Scientist: What surface of the target does this binder cover?

Colleague: A mostly helical face of a DUF6259 domain-containing protein from Clostridium perfringens, where aromatic and aliphatic side chains lie among charged ones. Every structure and binding outcome here comes from computation, not experiment.

Scientist: The target sequence is LNQCYNFKRSGAIENTFDKIPYLYEKGKELGVNHMFIASWNRTGFDSFYPEYYPDMELGSAMEFRRGLEYIRENGGMSTLYINARIFDVKSDYHKALGEKMAIKTYNGENIFETYGPEKFTVNCPSDKLWREFLLDTAEFTVKAYGSDGIYLDQLASAEPMPCYN

The starting nanobody, numbered sequentially and not by an antibody scheme, is QVQLVESGGGLVQAGGSLRLSCAASGSFILEGNRGWYRQAPGKQREVVATSLLTGSAVYADSVKGRFTISRDNDKNTVDLQMNNLKPEDTADYYCRAPIFDPEEAAGFYWGQGTQVTVSS

Predicted starting complex, target first:
Amino acid sequence: LNQCYNFKRSGAIENTFDKIPYLYEKGKELGVNHMFIASWNRTGFDSFYPEYYPDMELGSAMEFRRGLEYIRENGGMSTLYINARIFDVKSDYHKALGEKMAIKTYNGENIFETYGPEKFTVNCPSDKLWREFLLDTAEFTVKAYGSDGIYLDQLASAEPMPCYN
Amino acid sequence: QVQLVESGGGLVQAGGSLRLSCAASGSFILEGNRGWYRQAPGKQREVVATSLLTGSAVYADSVKGRFTISRDNDKNTVDLQMNNLKPEDTADYYCRAPIFDPEEAAGFYWGQGTQVTVSS
């Protein structure tokens, strides 16, 4: 079982990184020592994927790392959310990477999905460059911030789509 | 304080070449995906090239075949070789990279920029 926390959603700050130890201890009081952390990234939940670095309004990267370290030092584990499937068209990477990684229909068109105000292309799961990017992101995230795991959202739960890329 | 420092910009005639270099200050280590961006006057900043840990590189269509991103682990730099330069390549060029410092600076950083001007 996990204690699940969002930090920034729809532009609203729900939690800040300096609260991570407090949130962990409240969950631990209920017998849960694994903390699942979502919406820690640039601009929060369902926004600017795949730019997975801590949002500056939530605190510093050091505060984030110290929070995750606190969890480990106090008998817990942490898992950070990233999305394995969608790529925000506004992301700095979209023109150079997102267009190349996107699923194409038979007619060569992108497939778009909208979550809140944000528009995404859908990555081809067999695309080598996307797989490399995703692995690099996961490895860096664990090394830099010290999480014990990475949650890959939508990897197995989304409807299968033919990829003509 | 952690800084990325770009060098190698300048004025060059169309068809010429420049090599940009980006290094972290002090003994900090560049890690992860790293890249070069550019911003022309009045335009949004755009990704020019990205270097992945796996050794793969991805380029904007406008520079593919002319620009090469590389990293030099001995110098701890990420470099951008720009060949066959065109006036539309005129921009401020920015390095962006994750920097790993065990004491404070685990995050993604921007450099201060280096100006490239390509005259016709």

Each trial is compared with the parent, the best design so far. Would Leu53Ala, Asp101Leu and Glu103Thr make the binder better?

Colleague: Probably not; it looks worse. In the parent, CDR2's Leu53 rests against target Asp136, and CDR3's Asp101 makes a backbone hydrogen bond with target Arg65. The variant cannot be placed reliably, so the cause is unclear.

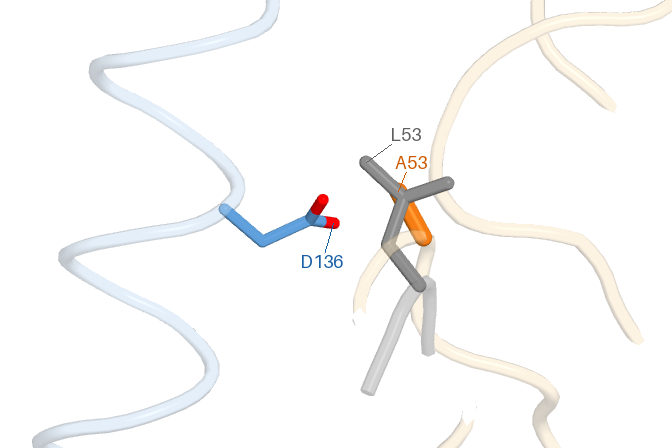
Leu53Ala beside target Asp136, with the old side chain gray, the new one orange and target residues blue, as in all close-ups. Dashes in these pictures mark polar contacts in a single prediction; the description keeps to bonds found in a majority of the models.

Scientist: Should Glu31Asp, Asp101Tyr and Phe108Tyr be considered a gain-of-binding variant?

Colleague: No, it is predicted to lose binding. The parent's Glu31, in CDR1, pairs with target Lys143, and its Phe108, in CDR3, meets target Tyr53 and Phe140. With no dependable model of the new complex, blame cannot be assigned.

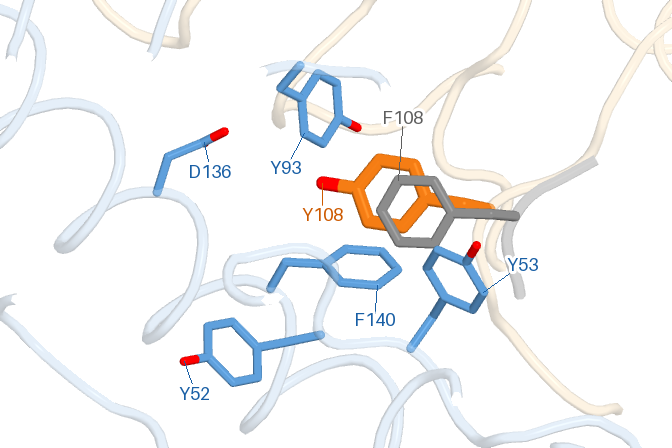
Phe108Tyr near target Tyr53 and Phe140.

Scientist: Verdict on Glu31Arg, Gly32Phe and Asn33Arg, all in CDR1?

Colleague: Predicted beneficial, and this becomes the parent. Arg31 trades the salt bridge with target Lys143 for one with Glu139. Where glycine had no steady contact, Phe32 lies against target Glu139, Phe140 and Lys143. Asn33 only rested on target Asp136, whereas Arg33 adds a salt bridge and backbone hydrogen bond there, leans on Phe133, and hydrogen-bonds to Tyr53, Tyr93 and Thr137. Arginines plausibly suit this acidic stretch, though the credit is shared.

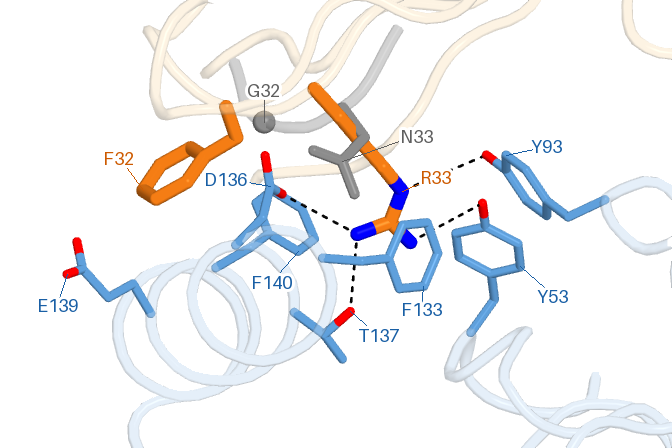
Asn33Arg and Gly32Phe among target Phe133, Asp136, Glu139 and Phe140.

Scientist: Would Arg33Lys with Val58His improve it?

Colleague: Probably not; it looks far worse, and its placement is uncertain. Lysine keeps the charge but lacks arginine's broad hydrogen-bonding group, while histidine brings polarity where CDR2's Val58 meets target Leu97 and Leu129. Either could be responsible.

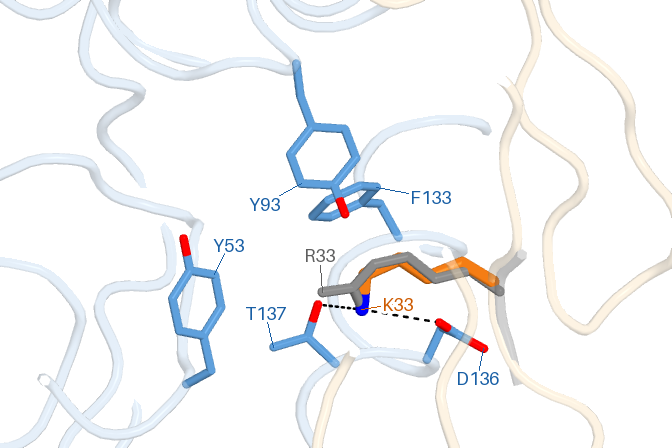
Arg33Lys near target Tyr93, Asp136 and Thr137.

Scientist: Do Phe32Tyr, Arg33Tyr and Glu104Leu give a gain of binding?

Colleague: No, the prediction is a loss. Tyr33 touches target Tyr93 and Phe133 without arginine's polar bonds, and Tyr32 leaves target Glu139 and Lys143 for Asp136, keeping Phe140. Binder position 104 hardly participates either way. The whole nanobody shifts, pulling its framework Val47 off target Asp92 and Tyr93.

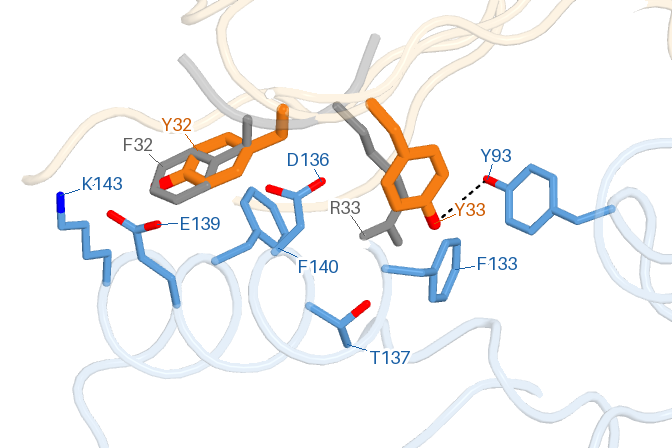
Arg33Tyr and Phe32Tyr near target Tyr93, Phe133, Asp136 and Phe140.

Scientist: Verdict on Leu52Met, in CDR2?

Colleague: Detrimental, by prediction. Methionine keeps leucine's contact with target Phe133 and also reaches Leu97, so the contacts don't explain the decline.

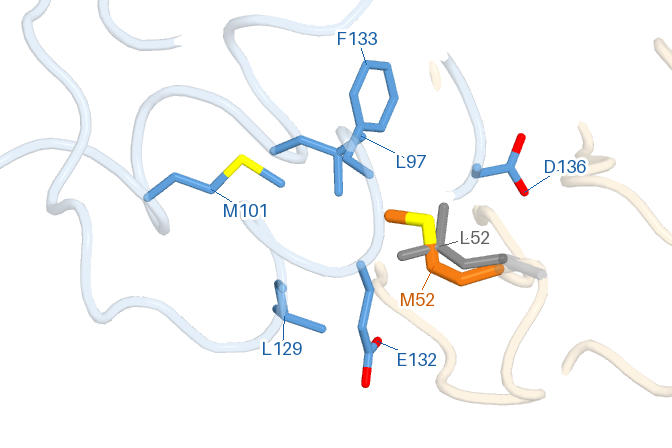
Leu52Met near target Leu97 and Phe133.

Scientist: Would Thr54Asn, in the same loop, help?

Colleague: Probably not; it looks far worse. The binder's Thr54 sits against target Glu132 and hydrogen-bonds to it. Asparagine could do so in principle, but no trustworthy arrangement emerges, leaving the reason open.

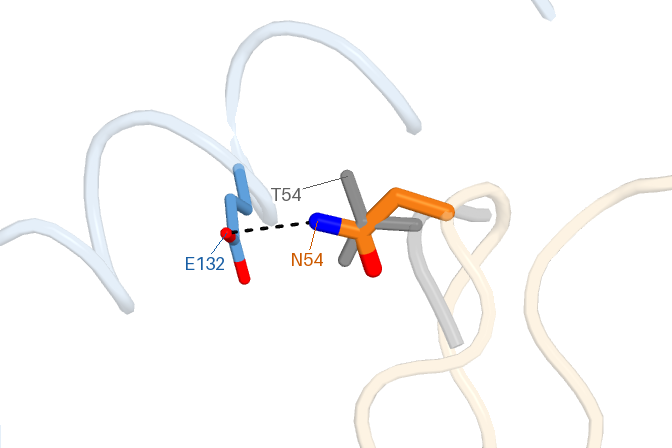
Thr54Asn beside target Glu132.

Scientist: Should Phe100Leu, in CDR3, count as gaining binding?

Colleague: Yes, a large gain is predicted, making it the new parent. Since the CDR1 substitutions, Phe100 has had no steady hold on the target, whereas leucine settles against target Phe140 and Ala144. The smaller hydrophobic side chain may simply fit better. Elsewhere, binder Thr50 gains contact with target Tyr93.

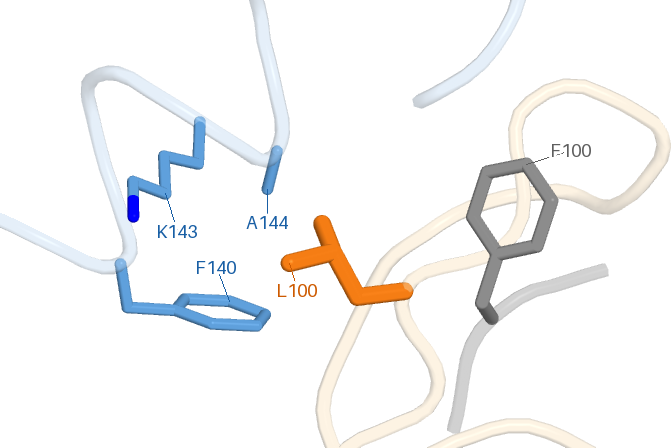
Phe100Leu near target Phe140, Lys143 and Ala144.

Scientist: Verdict on Pro102Gln, further along CDR3?

Colleague: Predicted neutral, so the parent stays. Proline grazes target Met62, and glutamine merely brushes Met62 and Arg65, which suggests a peripheral position.

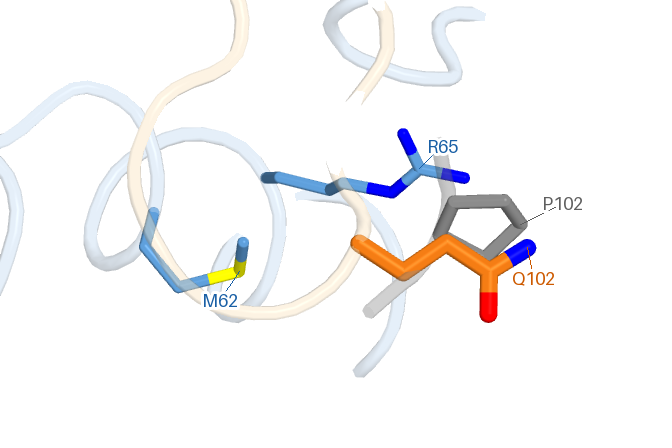
Pro102Gln near target Met62 and Arg65.

Scientist: Would Ala57Thr and Val58Ile, in CDR2, make it better?

Colleague: Probably, yes, and both carry forward. Binder residue 57 only skims target Leu129 before and after. Ile58 keeps valine's contacts with target Ala96 and Leu97 and extends to Leu129. Fuller coverage of that hydrophobic patch is a likely reason, though neither substitution is tested alone.

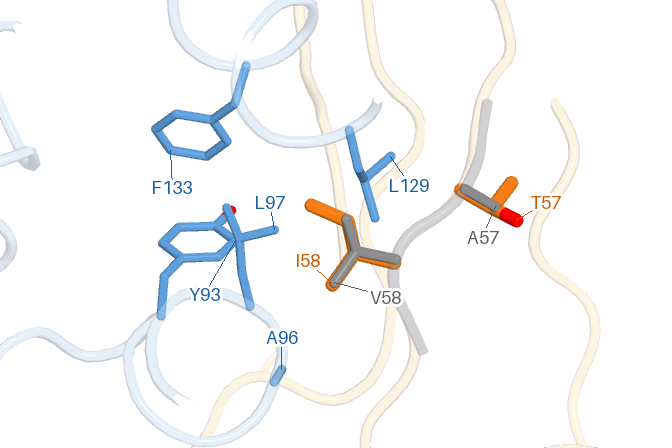
Val58Ile and Ala57Thr near target Ala96, Leu97 and Leu129.

Scientist: Is Arg33Gln a gain-of-binding variant?

Colleague: No, it is expected to lose a great deal of binding. Glutamine keeps the backbone hydrogen bond to target Asp136 and bonds to Tyr93, but gives up the Asp136 salt bridge, the Thr137 hydrogen bond and the Phe133 contact. This lone substitution suggests that arginine's charge and reach matter.

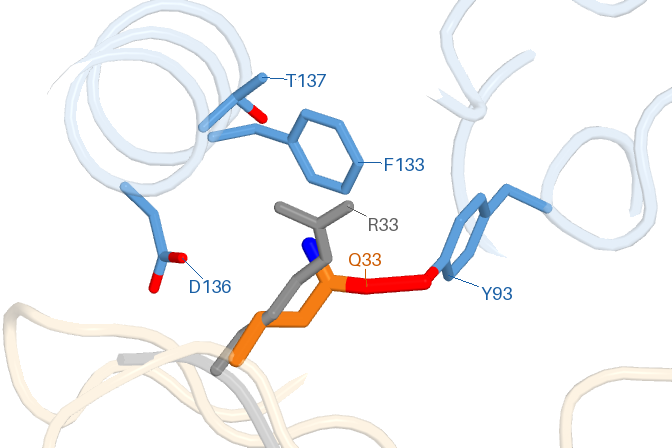
Arg33Gln among target Tyr93, Phe133, Asp136 and Thr137.

Scientist: Verdict on Phe32Tyr, Ala105Gly and Phe108Val?

Colleague: Computed to be detrimental. Tyr32 retains target Glu139 and Phe140 but loses Lys143. Val108 keeps target Phe140 and adds Tyr53, while binder position 105 still just grazes target Met62. The lost contact or a looser CDR3 might contribute, but these can't be separated.

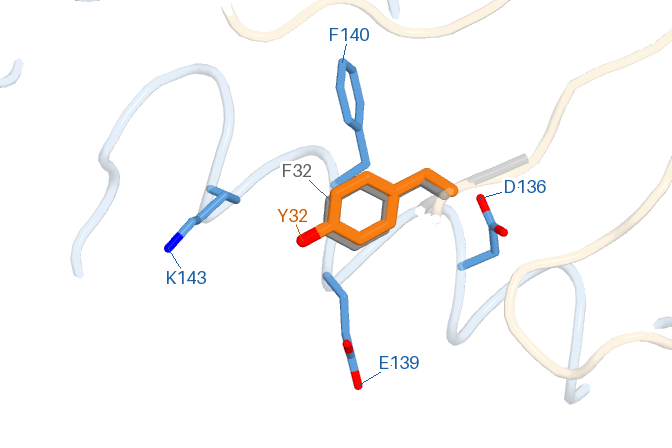
Phe32Tyr near target Glu139, Phe140 and Lys143.

Scientist: Would Thr54Tyr improve the binder?

Colleague: Probably not; it looks unchanged, and threonine stays. Tyrosine abandons target Glu132, but lies against Leu135 and hydrogen-bonds to Glu139. The new contacts seem to compensate, so this position's bond to Glu132 appears replaceable.

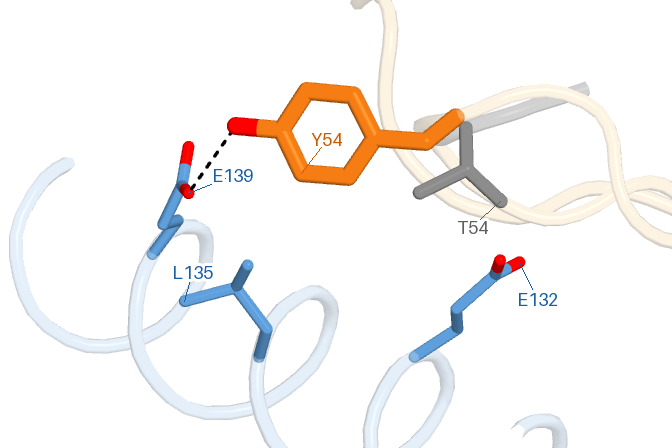
Thr54Tyr near target Glu132, Leu135 and Glu139.

Scientist: Should Phe32Arg with Arg96Trp be considered a gain?

Colleague: No, predicted binding falls sharply. Arg32 pairs with target Glu139, but gives up the ring's packing and brings positive charge near target Lys143, which may repel it. In CDR3, Trp96 meets target Tyr93 where arginine met Tyr53, and binder Thr50 loses its hold on Tyr93. Either substitution could be costly.

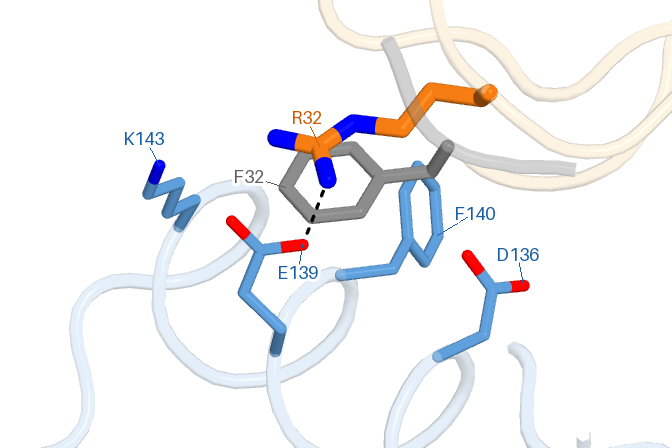
Phe32Arg near target Glu139, Phe140 and Lys143.

Scientist: Verdict on Ser56Thr and Gly107Pro?

Colleague: Strongly detrimental in the prediction. CDR2's Thr56 preserves serine's hydrogen bond to target Glu132. CDR3's Gly107 hardly touched the target, while proline presses against the target's Tyr53, Pro54 and Met56. Yet binder Arg33 loses its backbone bond to target Asp136, and binder Leu53 its packing there. Perhaps the rigid proline disturbs the fit, though it isn't isolated.

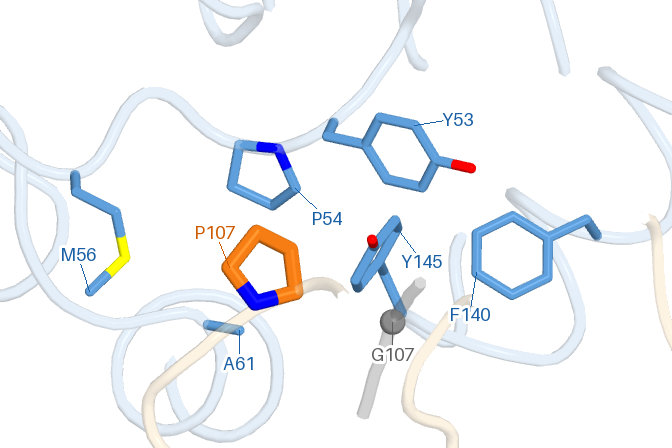
Gly107Pro near target Tyr53, Pro54 and Met56.

Scientist: Would Arg33Ser and Leu53Lys make it better?

Colleague: Probably not; it looks far worse. Ser33 hydrogen-bonds to target Asp136 but loses the salt bridge and no longer reaches Phe133 or Thr137. Lys53 gains a salt bridge with target Glu139 while losing leucine's backbone bond to Asp136. The framework's Tyr37 and Val47 also leave target Asp92. The new ion pair apparently cannot offset these losses.

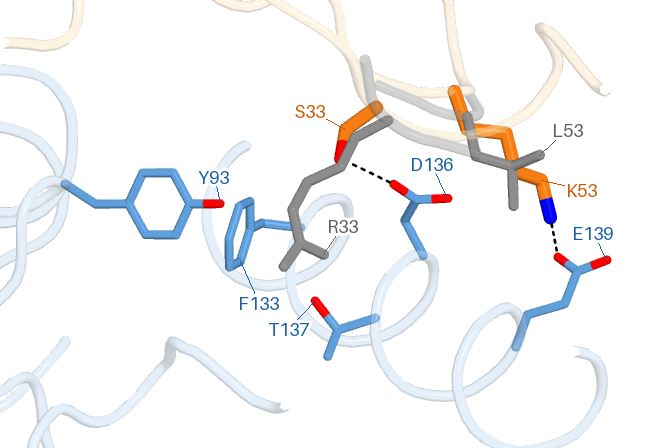
Arg33Ser and Leu53Lys near target Phe133, Asp136 and Glu139.

Scientist: Which design is best overall?

Colleague: The one carrying Glu31Arg, Gly32Phe, Asn33Arg, Ala57Thr, Val58Ile and Phe100Leu. It has a confidently modelled interface and is predicted to bind far better than the start.

Its sequence is QVQLVESGGGLVQAGGSLRLSCAASGSFILRFRRGWYRQAPGKQREVVATSLLTGSTIYADSVKGRFTISRDNDKNTVDLQMNNLKPEDTADYYCRAPILDPEEAAGFYWGQGTQVTVSS

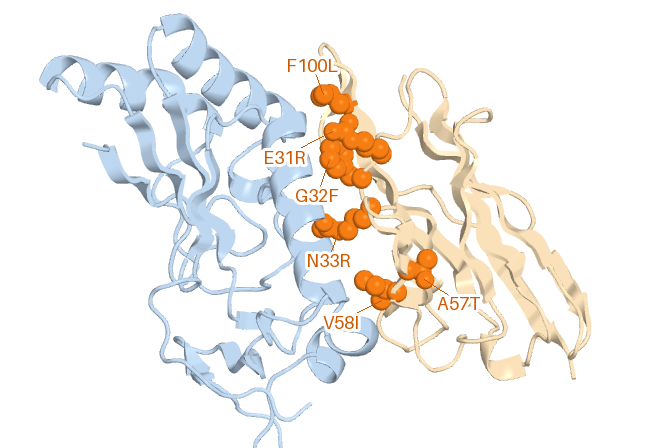
The final complex, with the target pale blue, the binder pale orange and side chains that differ from the start as orange spheres.

Scientist: So what does this target want from a binder?

Colleague: The predictions favor arginine at binder position 33, engaging target Phe133, Asp136 and Thr137, and phenylalanine at 32, over target Glu139, Phe140 and Lys143. They favor leucine at binder position 100, although its partners vary and in the final model are target Arg65 and Lys143.

In CDR2, they favor leucines at 52 and 53, isoleucine at 58 against the target's hydrophobic patch, and Thr54 and Ser56 bonding to target Glu132, with tyrosine tolerated at 54. The framework's Tyr37 and Val47 support the interface at target Asp92.

They argue against replacing the binder's Arg33, and against its Leu52Met and Thr54Asn substitutions. Tyrosine or arginine at binder position 32 and proline at 107 are also suspect, though seen only in combinations. Extra contacts alone do not ensure better predicted binding, especially when those around target Asp136 are lost.